Side-chain replacements in a minibinder against an LprI-like protein

Target, a bacterial lysozyme inhibitor LprI-like N-terminal domain-containing protein: MNKPLATALLATSSLLLADGALAADACGTPRNAFDSVYCRSGEFSQADRELNQQFGTLRKHLNDGQKTLLKKSQIAWIKERDAACSESKDNGYFVNLDCATEKTRQRLDFLRERERECLSTGCVDAKL

Starting minibinder, 65 residues: MTDQEVFEELVRKFYKALEEQGSGELVYFLPELMEEFRRKRAEMKDPKIKEILDQFLHVYDTFKR

In silico complex, binder last:
């Protein structure tokens, strides 16, 4: 009687390898284009919410003149992101969601660094 | 129609527009369809479906002029 249990264990081990699929990026391997867009739009929306929250937190450290500077730089940054990551044509909007998410996360890090400065050596108008 | 059936129709329309107009990493947001998303969402009761539509609408609202 050969050891059929050993053969069954090897087959079971092979089936379990599929659960090692990585969700290392937030979107993993989507099953279709719609699921890809849904996942990527979720990544952008989360980054956008975090940026808006950090923008509000940074403002709490600023006087009125500094708030004006930050608002101006934020508006300029939005225009740069939209120009880099989207285009308007055919009465519609084409968006590279990965581009928009990356730009938004970079801006989030920028604003976090500005807050750290405000809390330590002081806010620097020229950097806002 | 049920919320699920309405949602599936909206998904088919979005997927069709994406296949016809999308290019690689670019996603096409057609205003007429996004406004249909908004109208149909307002009539729906299923909170999971509404949340999904809200996420697409959030992107559209962010980038529209």
């Amino acid at each position: 009687m050969n050891k059929p249990l050993a053969t069954a264990l090897l087959a079971t081990s092979s089936l379990l390898l599929a659960d090692g699929a990585l969700a290392a990026d937030a979107c993993g391997t989507p099953r279709n284009a719609f699921d890809s867009v849904y996942c990527r739009s979720g990544e952008f929306s989360q980054a956008d919410r975090e940026l808006n929250q950090q923008f509000g937190t940074l403002r709490k450290h600023l006087n009125d003149g500094q708030k004006t500077l930050l608002k101006k730089s934020q508006i300029a940054w939005i225009k740069e992101r939209d120009a880099a990551c989207s285009e308007s044509k055919d009465n519609g909007y084409f968006v590279n969601l990965d581009c928009a998410t990356e730009k938004t996360r970079q801006r989030l890090d920028f604003l976090r660094e500005r807050e750290r400065e405000c809390l330590s050596t002081g806010c620097v108008d020229a950097k806002l | 129609m049920t919320d699920q059936e309405v949602f599936e129709e909206l998904v088919r329309k979005f997927y069709k527009a994406l296949e016809e107009q999308g290019s690689g990493e670019l996603v096409y947001f057609l205003p007429e369809l996004m406004e249909e998303f908004r109208r149909k969402r307002a009539e729906m009761k299923d909170p999971k479906i509404k949340e999904i539509l809200d996420q697409f609408l959030h992107v559209y609202d962010t980038f529209k002029r």

The site combined a helical surface, bearing target F34, V37, Y38, S41 and F44, with an exposed strand edge along target Y93, F94 and V95. The binder's first and third helices lay against the helical surface, while its short strand, V27 to F29, paired with the strand edge through backbone hydrogen bonds.

All structures and outcomes here came from computational prediction, and none was measured. Each variant was made from the incumbent, the best design up to that point, and compared with it. Residues belong to the binder unless marked as the target's.

The F29M+I52F variant was predicted to underperform the incumbent. On the strand, M29 kept the backbone hydrogen bond to target Y93, but its side chain left target V95 and settled against Y93. In the third helix, F52 touched target Y38 just as isoleucine had. This pairing alone could not show which replacement was costly.

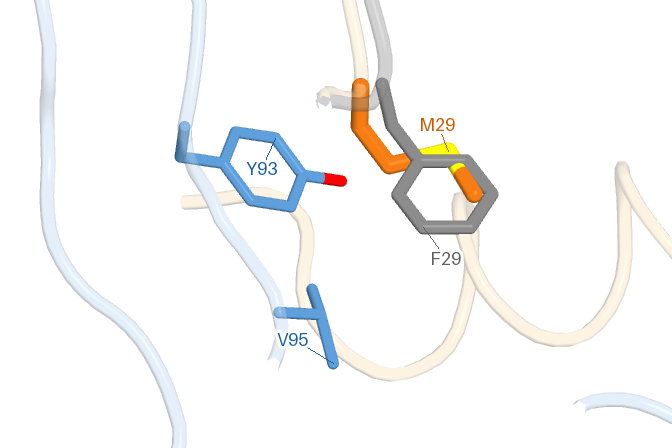
F29M beside target Y93 and V95, with the old side chain gray, the new one orange and target residues blue. The close-ups each come from a single predicted structure, whose polar contacts are dashed; a bond that most other predictions lack is treated as absent in the text.

With F29M alone, engagement with the target likely faded. Methionine again traded target V95 for Y93 while the backbone pairing held. This replacement was therefore enough to cause a loss, perhaps because a flexible chain covered the hydrophobic valine less well than a flat ring did.

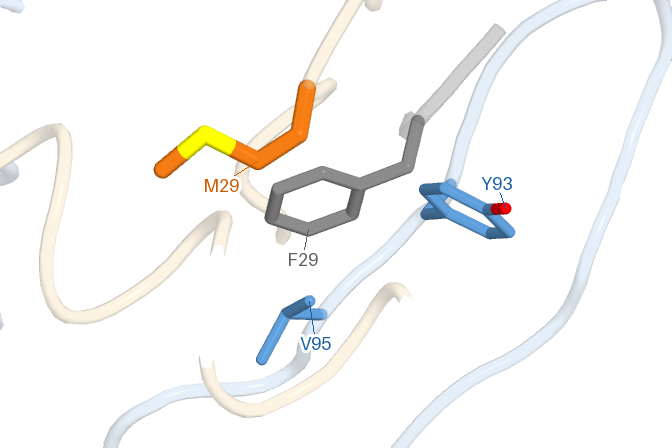
F29M near target Y93 and V95.

Computationally, the binder carrying V59R bound far less favorably than the incumbent. V59, in the third helix, had nestled against target S41 and L97, whereas the arginine variant could not be placed with confidence. A long, charged side chain probably had no room in a space suited to valine.

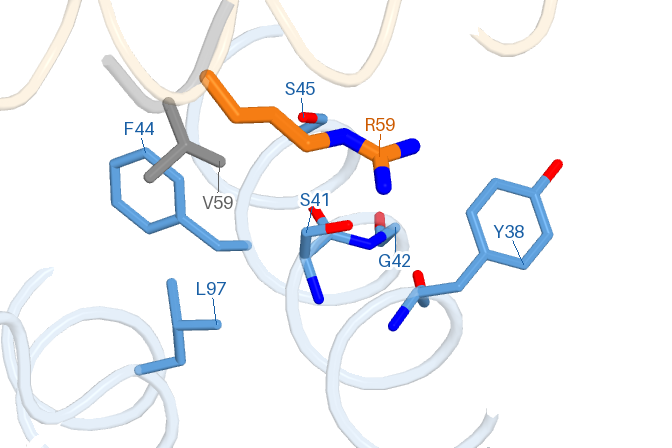
V59R laid onto the earlier pose, with target Y38, S41, F44 and L97.

For F29W+F56Y, binding was expected to be weaker than the incumbent's. W29 preserved the strand pairing and spread across target V37, Y93 and V95. In the third helix, Y56 retained the packing on target F34, V37 and Y38 and added hydrogen bonds to the target backbone, while Q55 lost its bond to target S41. The extra contacts may not have repaid the cost of fitting larger, more polar rings.

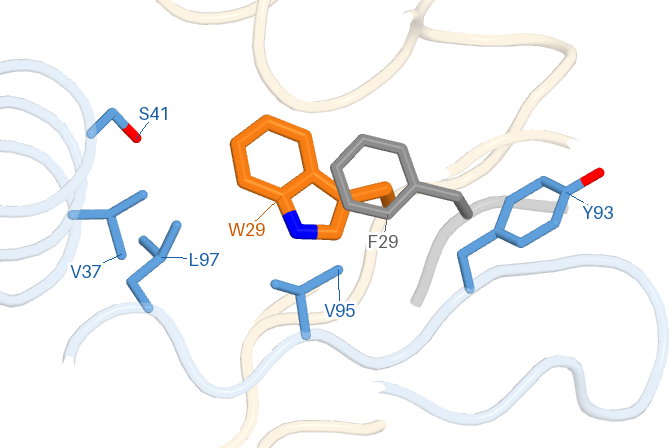
F29W among target V37, Y93, V95 and L97.

When assessed, V11I+L26I was predicted to perform like the incumbent, which stayed in place. I11 in the first helix still touched target F34, and I26 in the loop before the strand still lay against target F94 and N96. Both replacements conserved hydrophobic character, and the small rearrangements around them brought no net benefit.

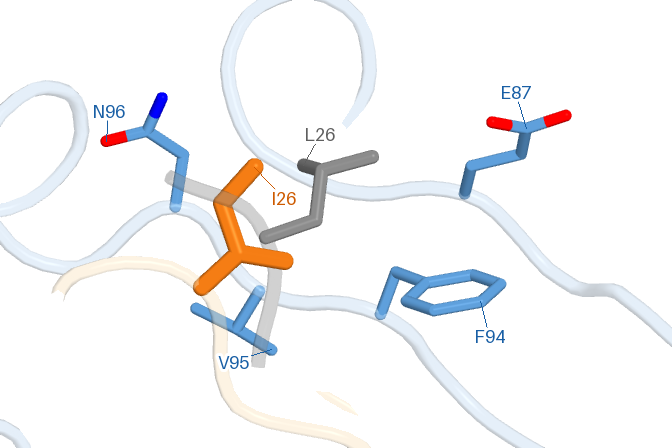
L26I beside target E87, F94, V95 and N96.

The F14Y+F63A variant's engagement likely fell sharply. Y14 kept the first helix's contacts with target F34 and V37. Near the end of the third helix, F63 had reached among target F44, D82, S86, V95 and A100, but alanine only grazed that region. Emptying this pocket was the more plausible cause, although neither replacement was tested alone.

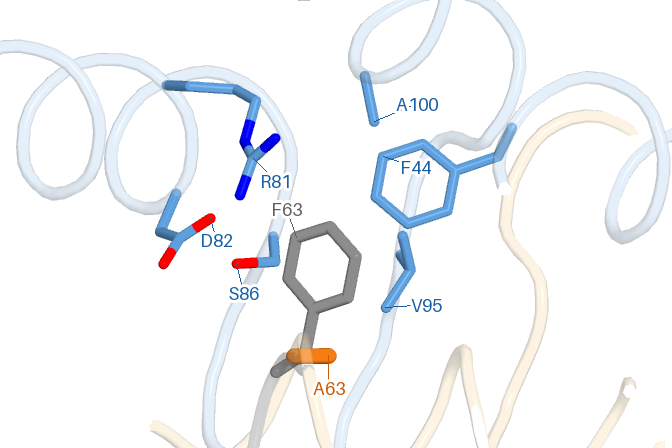
F63A among target F44, D82, S86, V95 and A100.

In the computation, the binder carrying L18V+Y28L bound comparably to the incumbent and was not kept. The shorter V18 nearly lost touch with target A33. On the strand, L28 gave up tyrosine's hydrogen bond to the backbone of target D90 but still covered target G92 and F94, suggesting that this bond was dispensable.

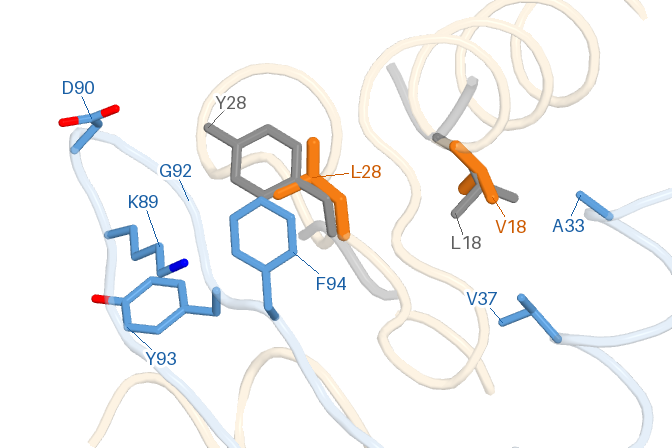
Y28L and L18V with target A33, D90, G92 and F94.

Weaker binding than the incumbent's was expected for Y15R+F29A. In the first helix, Y15 had touched target A33, whereas R15 met target N32 and F34. A29 kept the backbone bond to target Y93 but no longer reached target V95. The loss fitted a need for the phenylalanine ring, though arginine could have contributed.

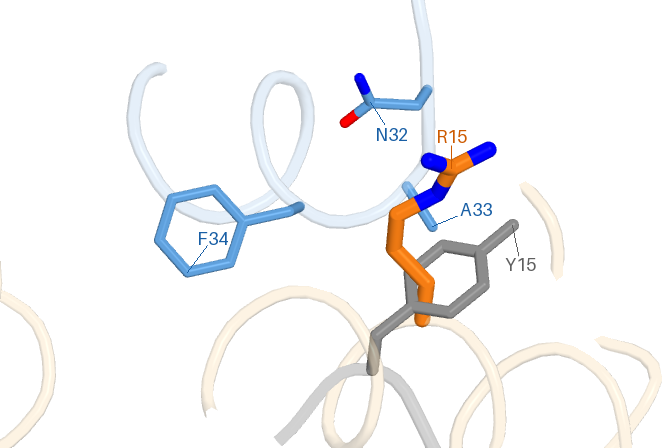
Y15R beside target N32, A33 and F34.

F29L+V59A was predicted to underperform the incumbent by a wide margin. The binder shifted on the site, with L29 bonding to the backbone of target V95 instead of Y93 and leaning on target L97. A59 still touched target S41 but fell short of L97. Shrinking both side chains may have removed the support that held the strand in register.

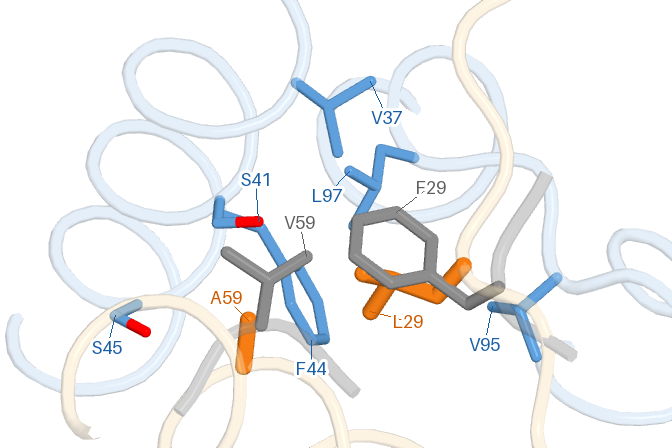
F29L and V59A near target S41, V95 and L97, with the old binder laid onto the new pose.

With V11E+Q55P, engagement likely intensified, and this variant became the incumbent. E11 lay on target F34 as valine had, though close to the like charge of target D35. P55 stayed against target Y38, S41 and G42 but gave up glutamine's hydrogen bonds. Elsewhere, V27 reached target L97 and V59 reached target V95. Closer hydrophobic seating may have helped, but the contacts did not fully explain a gain from a helical proline and a potentially repulsive charge.

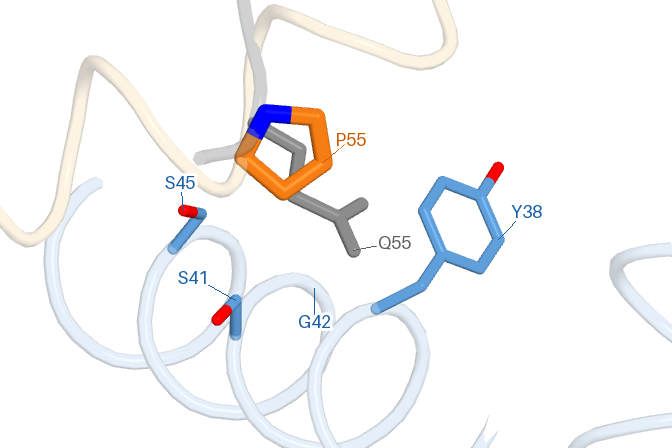
Q55P near target Y38, S41, G42 and S45, with the old binder laid onto the new pose.

Computationally, the binder carrying E11F bound less favorably than the new incumbent. F11 touched target F34 and removed the like-charge pairing, but F14 lost its own contact with that target ring. The bulkier residue may have crowded its neighbor on the helix.

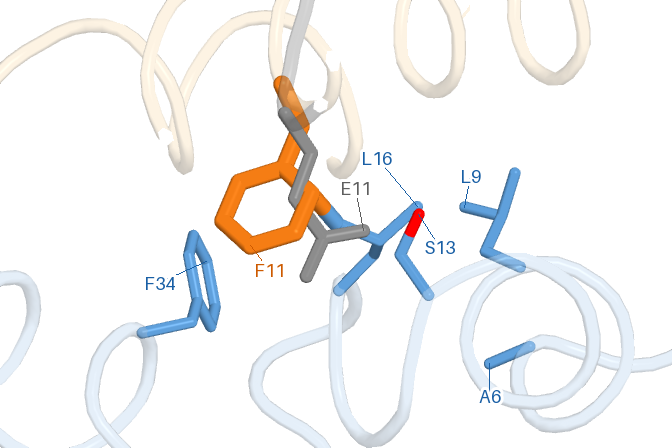
E11F with target A6, L9, S13, L16 and F34.

For E11D, binding was expected to be weaker than the incumbent's. Aspartate kept the negative charge and the contact with target F34, and no longer sat close to target D35. Relieving that apparent repulsion had thus helped in neither case. Glutamate's length and flexibility may have suited the position, though the contacts gave no clear reason.

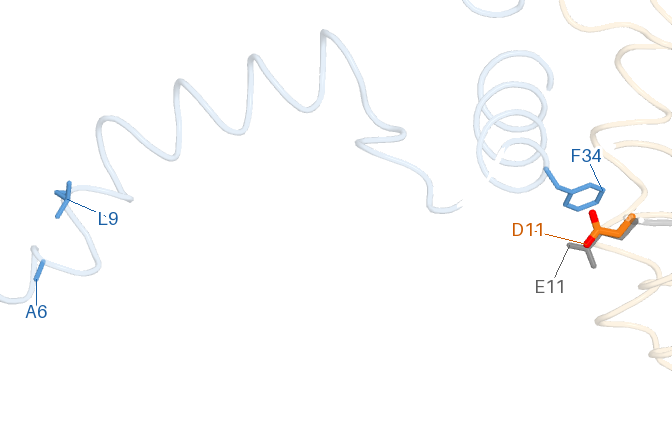
E11D with target A6, L9 and F34.

On assessment, Y28P was predicted to outperform the incumbent, and it was carried forward alongside V11E+Q55P. Tyrosine had covered target G92 and F94, while proline touched only F94. Around it, Q21 gained a hydrogen bond to target N91, L18 reached target V37 and L26 reached target E87, although V27 lost target L97 and F63 lost target A100. Proline restricts backbone rotation, so it may have steadied the segment between the pairing residues V27 and F29.

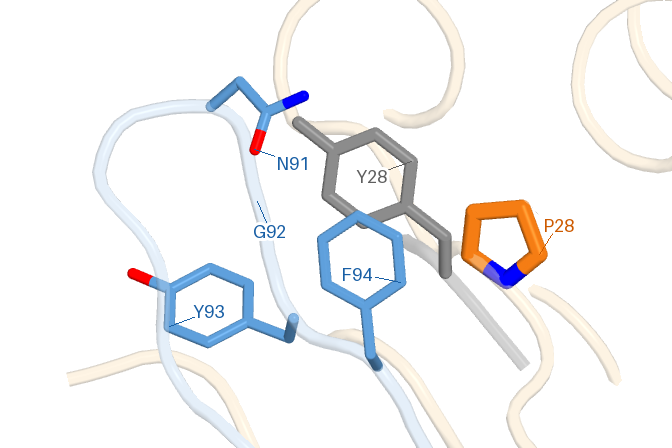
Y28P beside target N91, G92, Y93 and F94.

The E25D+H58F variant's engagement likely remained steady, leaving the incumbent unchanged. In the loop, the shorter D25 lost the hydrogen bond to target N96. In the third helix, F58 stayed on target F44 and S45 and touched target D48 without histidine's hydrogen bond. Either these bonds mattered little, as is common where water competes for them, or the two effects offset each other.

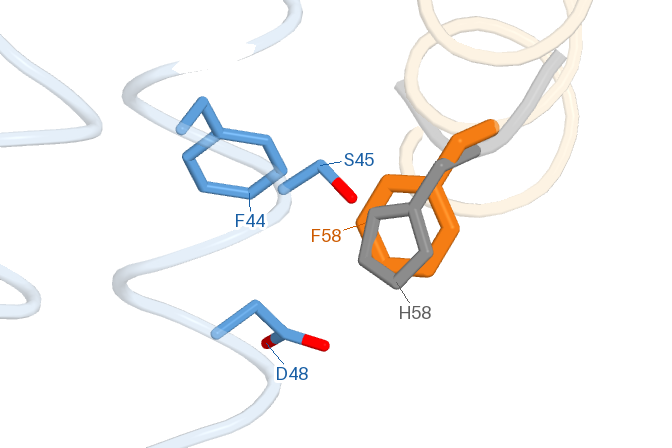
H58F beside target F44, S45 and D48.

As modelled, the binder carrying P31M bound comparably to the incumbent and was not adopted. P31, in the second helix, had rested on target G92 and Y93. M31 instead made a backbone hydrogen bond with target N91, while L30 gained contact with target F94, in what appeared to be an even trade.

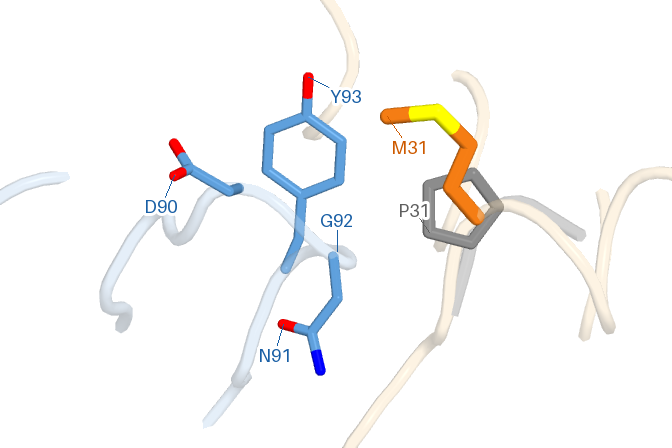
P31M near target D90, N91, G92 and Y93.

Far weaker binding than the incumbent's was expected for L26K+V59Y. K26 formed a salt bridge with target E87, which leucine had merely touched. Y59 kept target S41 and L97 but lost V95, the pose shifted, and F29 came away from target V95 and L97. Crowding by tyrosine would fit the earlier sensitivity of position 59, although lysine's share was unknown.

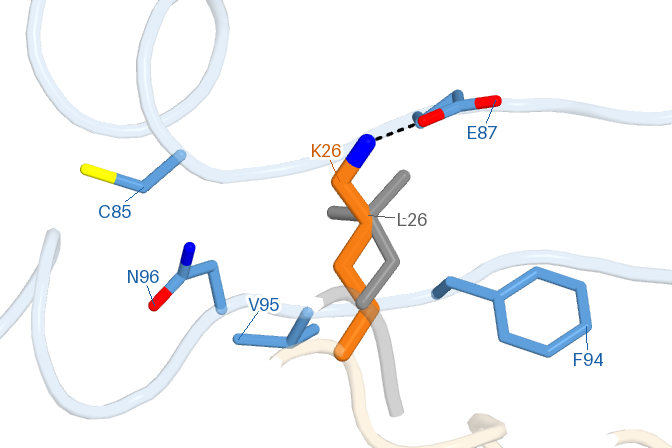
L26K among target E87, F94, V95 and N96.

F14D+K64R was predicted to perform like the incumbent and was not retained. D14 kept contact with target F34 but lost V37, while R64 at the binder's tail lay against target Y93 as lysine had. The ring at position 14 seemed expendable, perhaps because other binder residues also covered that patch.

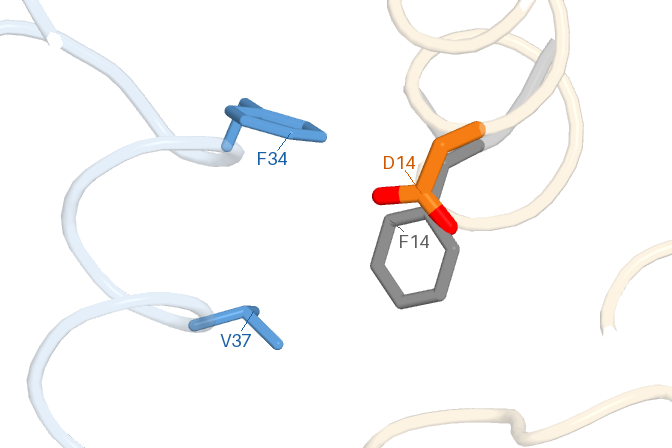
F14D beside target F34 and V37.

The best design overall carried V11E+Y28P+Q55P. It had a confidently modelled interface and was predicted to bind far better than the start.

Its sequence: MTDQEVFEELERKFYKALEEQGSGELVPFLPELMEEFRRKRAEMKDPKIKEILDPFLHVYDTFKR

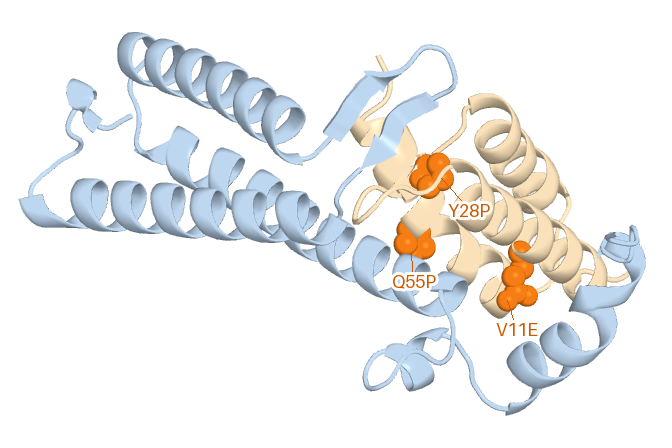
The whole final complex, with the target pale blue, the binder pale orange and side chains that differ from the start as orange spheres.

The predictions favored a binder that paired V27 and F29 with the backbone of target V95 and Y93, and surrounded that pairing with closely fitted hydrophobic side chains. These were phenylalanine at 29, a compact valine at 59, F56 over target F34, V37 and Y38, and a large ring at 63 beside target F44. The evidence was most direct for positions 29 and 59, each of which was also changed alone. The predictions also favored proline at 28 and glutamate at 11, with proline at 55 supported only in combination.

Positions 14, 18, 25, 31, 58 and 64 appeared more tolerant. The changes to avoid, by these predictions, were replacing F29, enlarging, shrinking or charging V59, truncating F63, and exchanging E11 for aspartate or phenylalanine. Added hydrogen bonds or a salt bridge did not rescue variants that altered the central hydrophobic fit.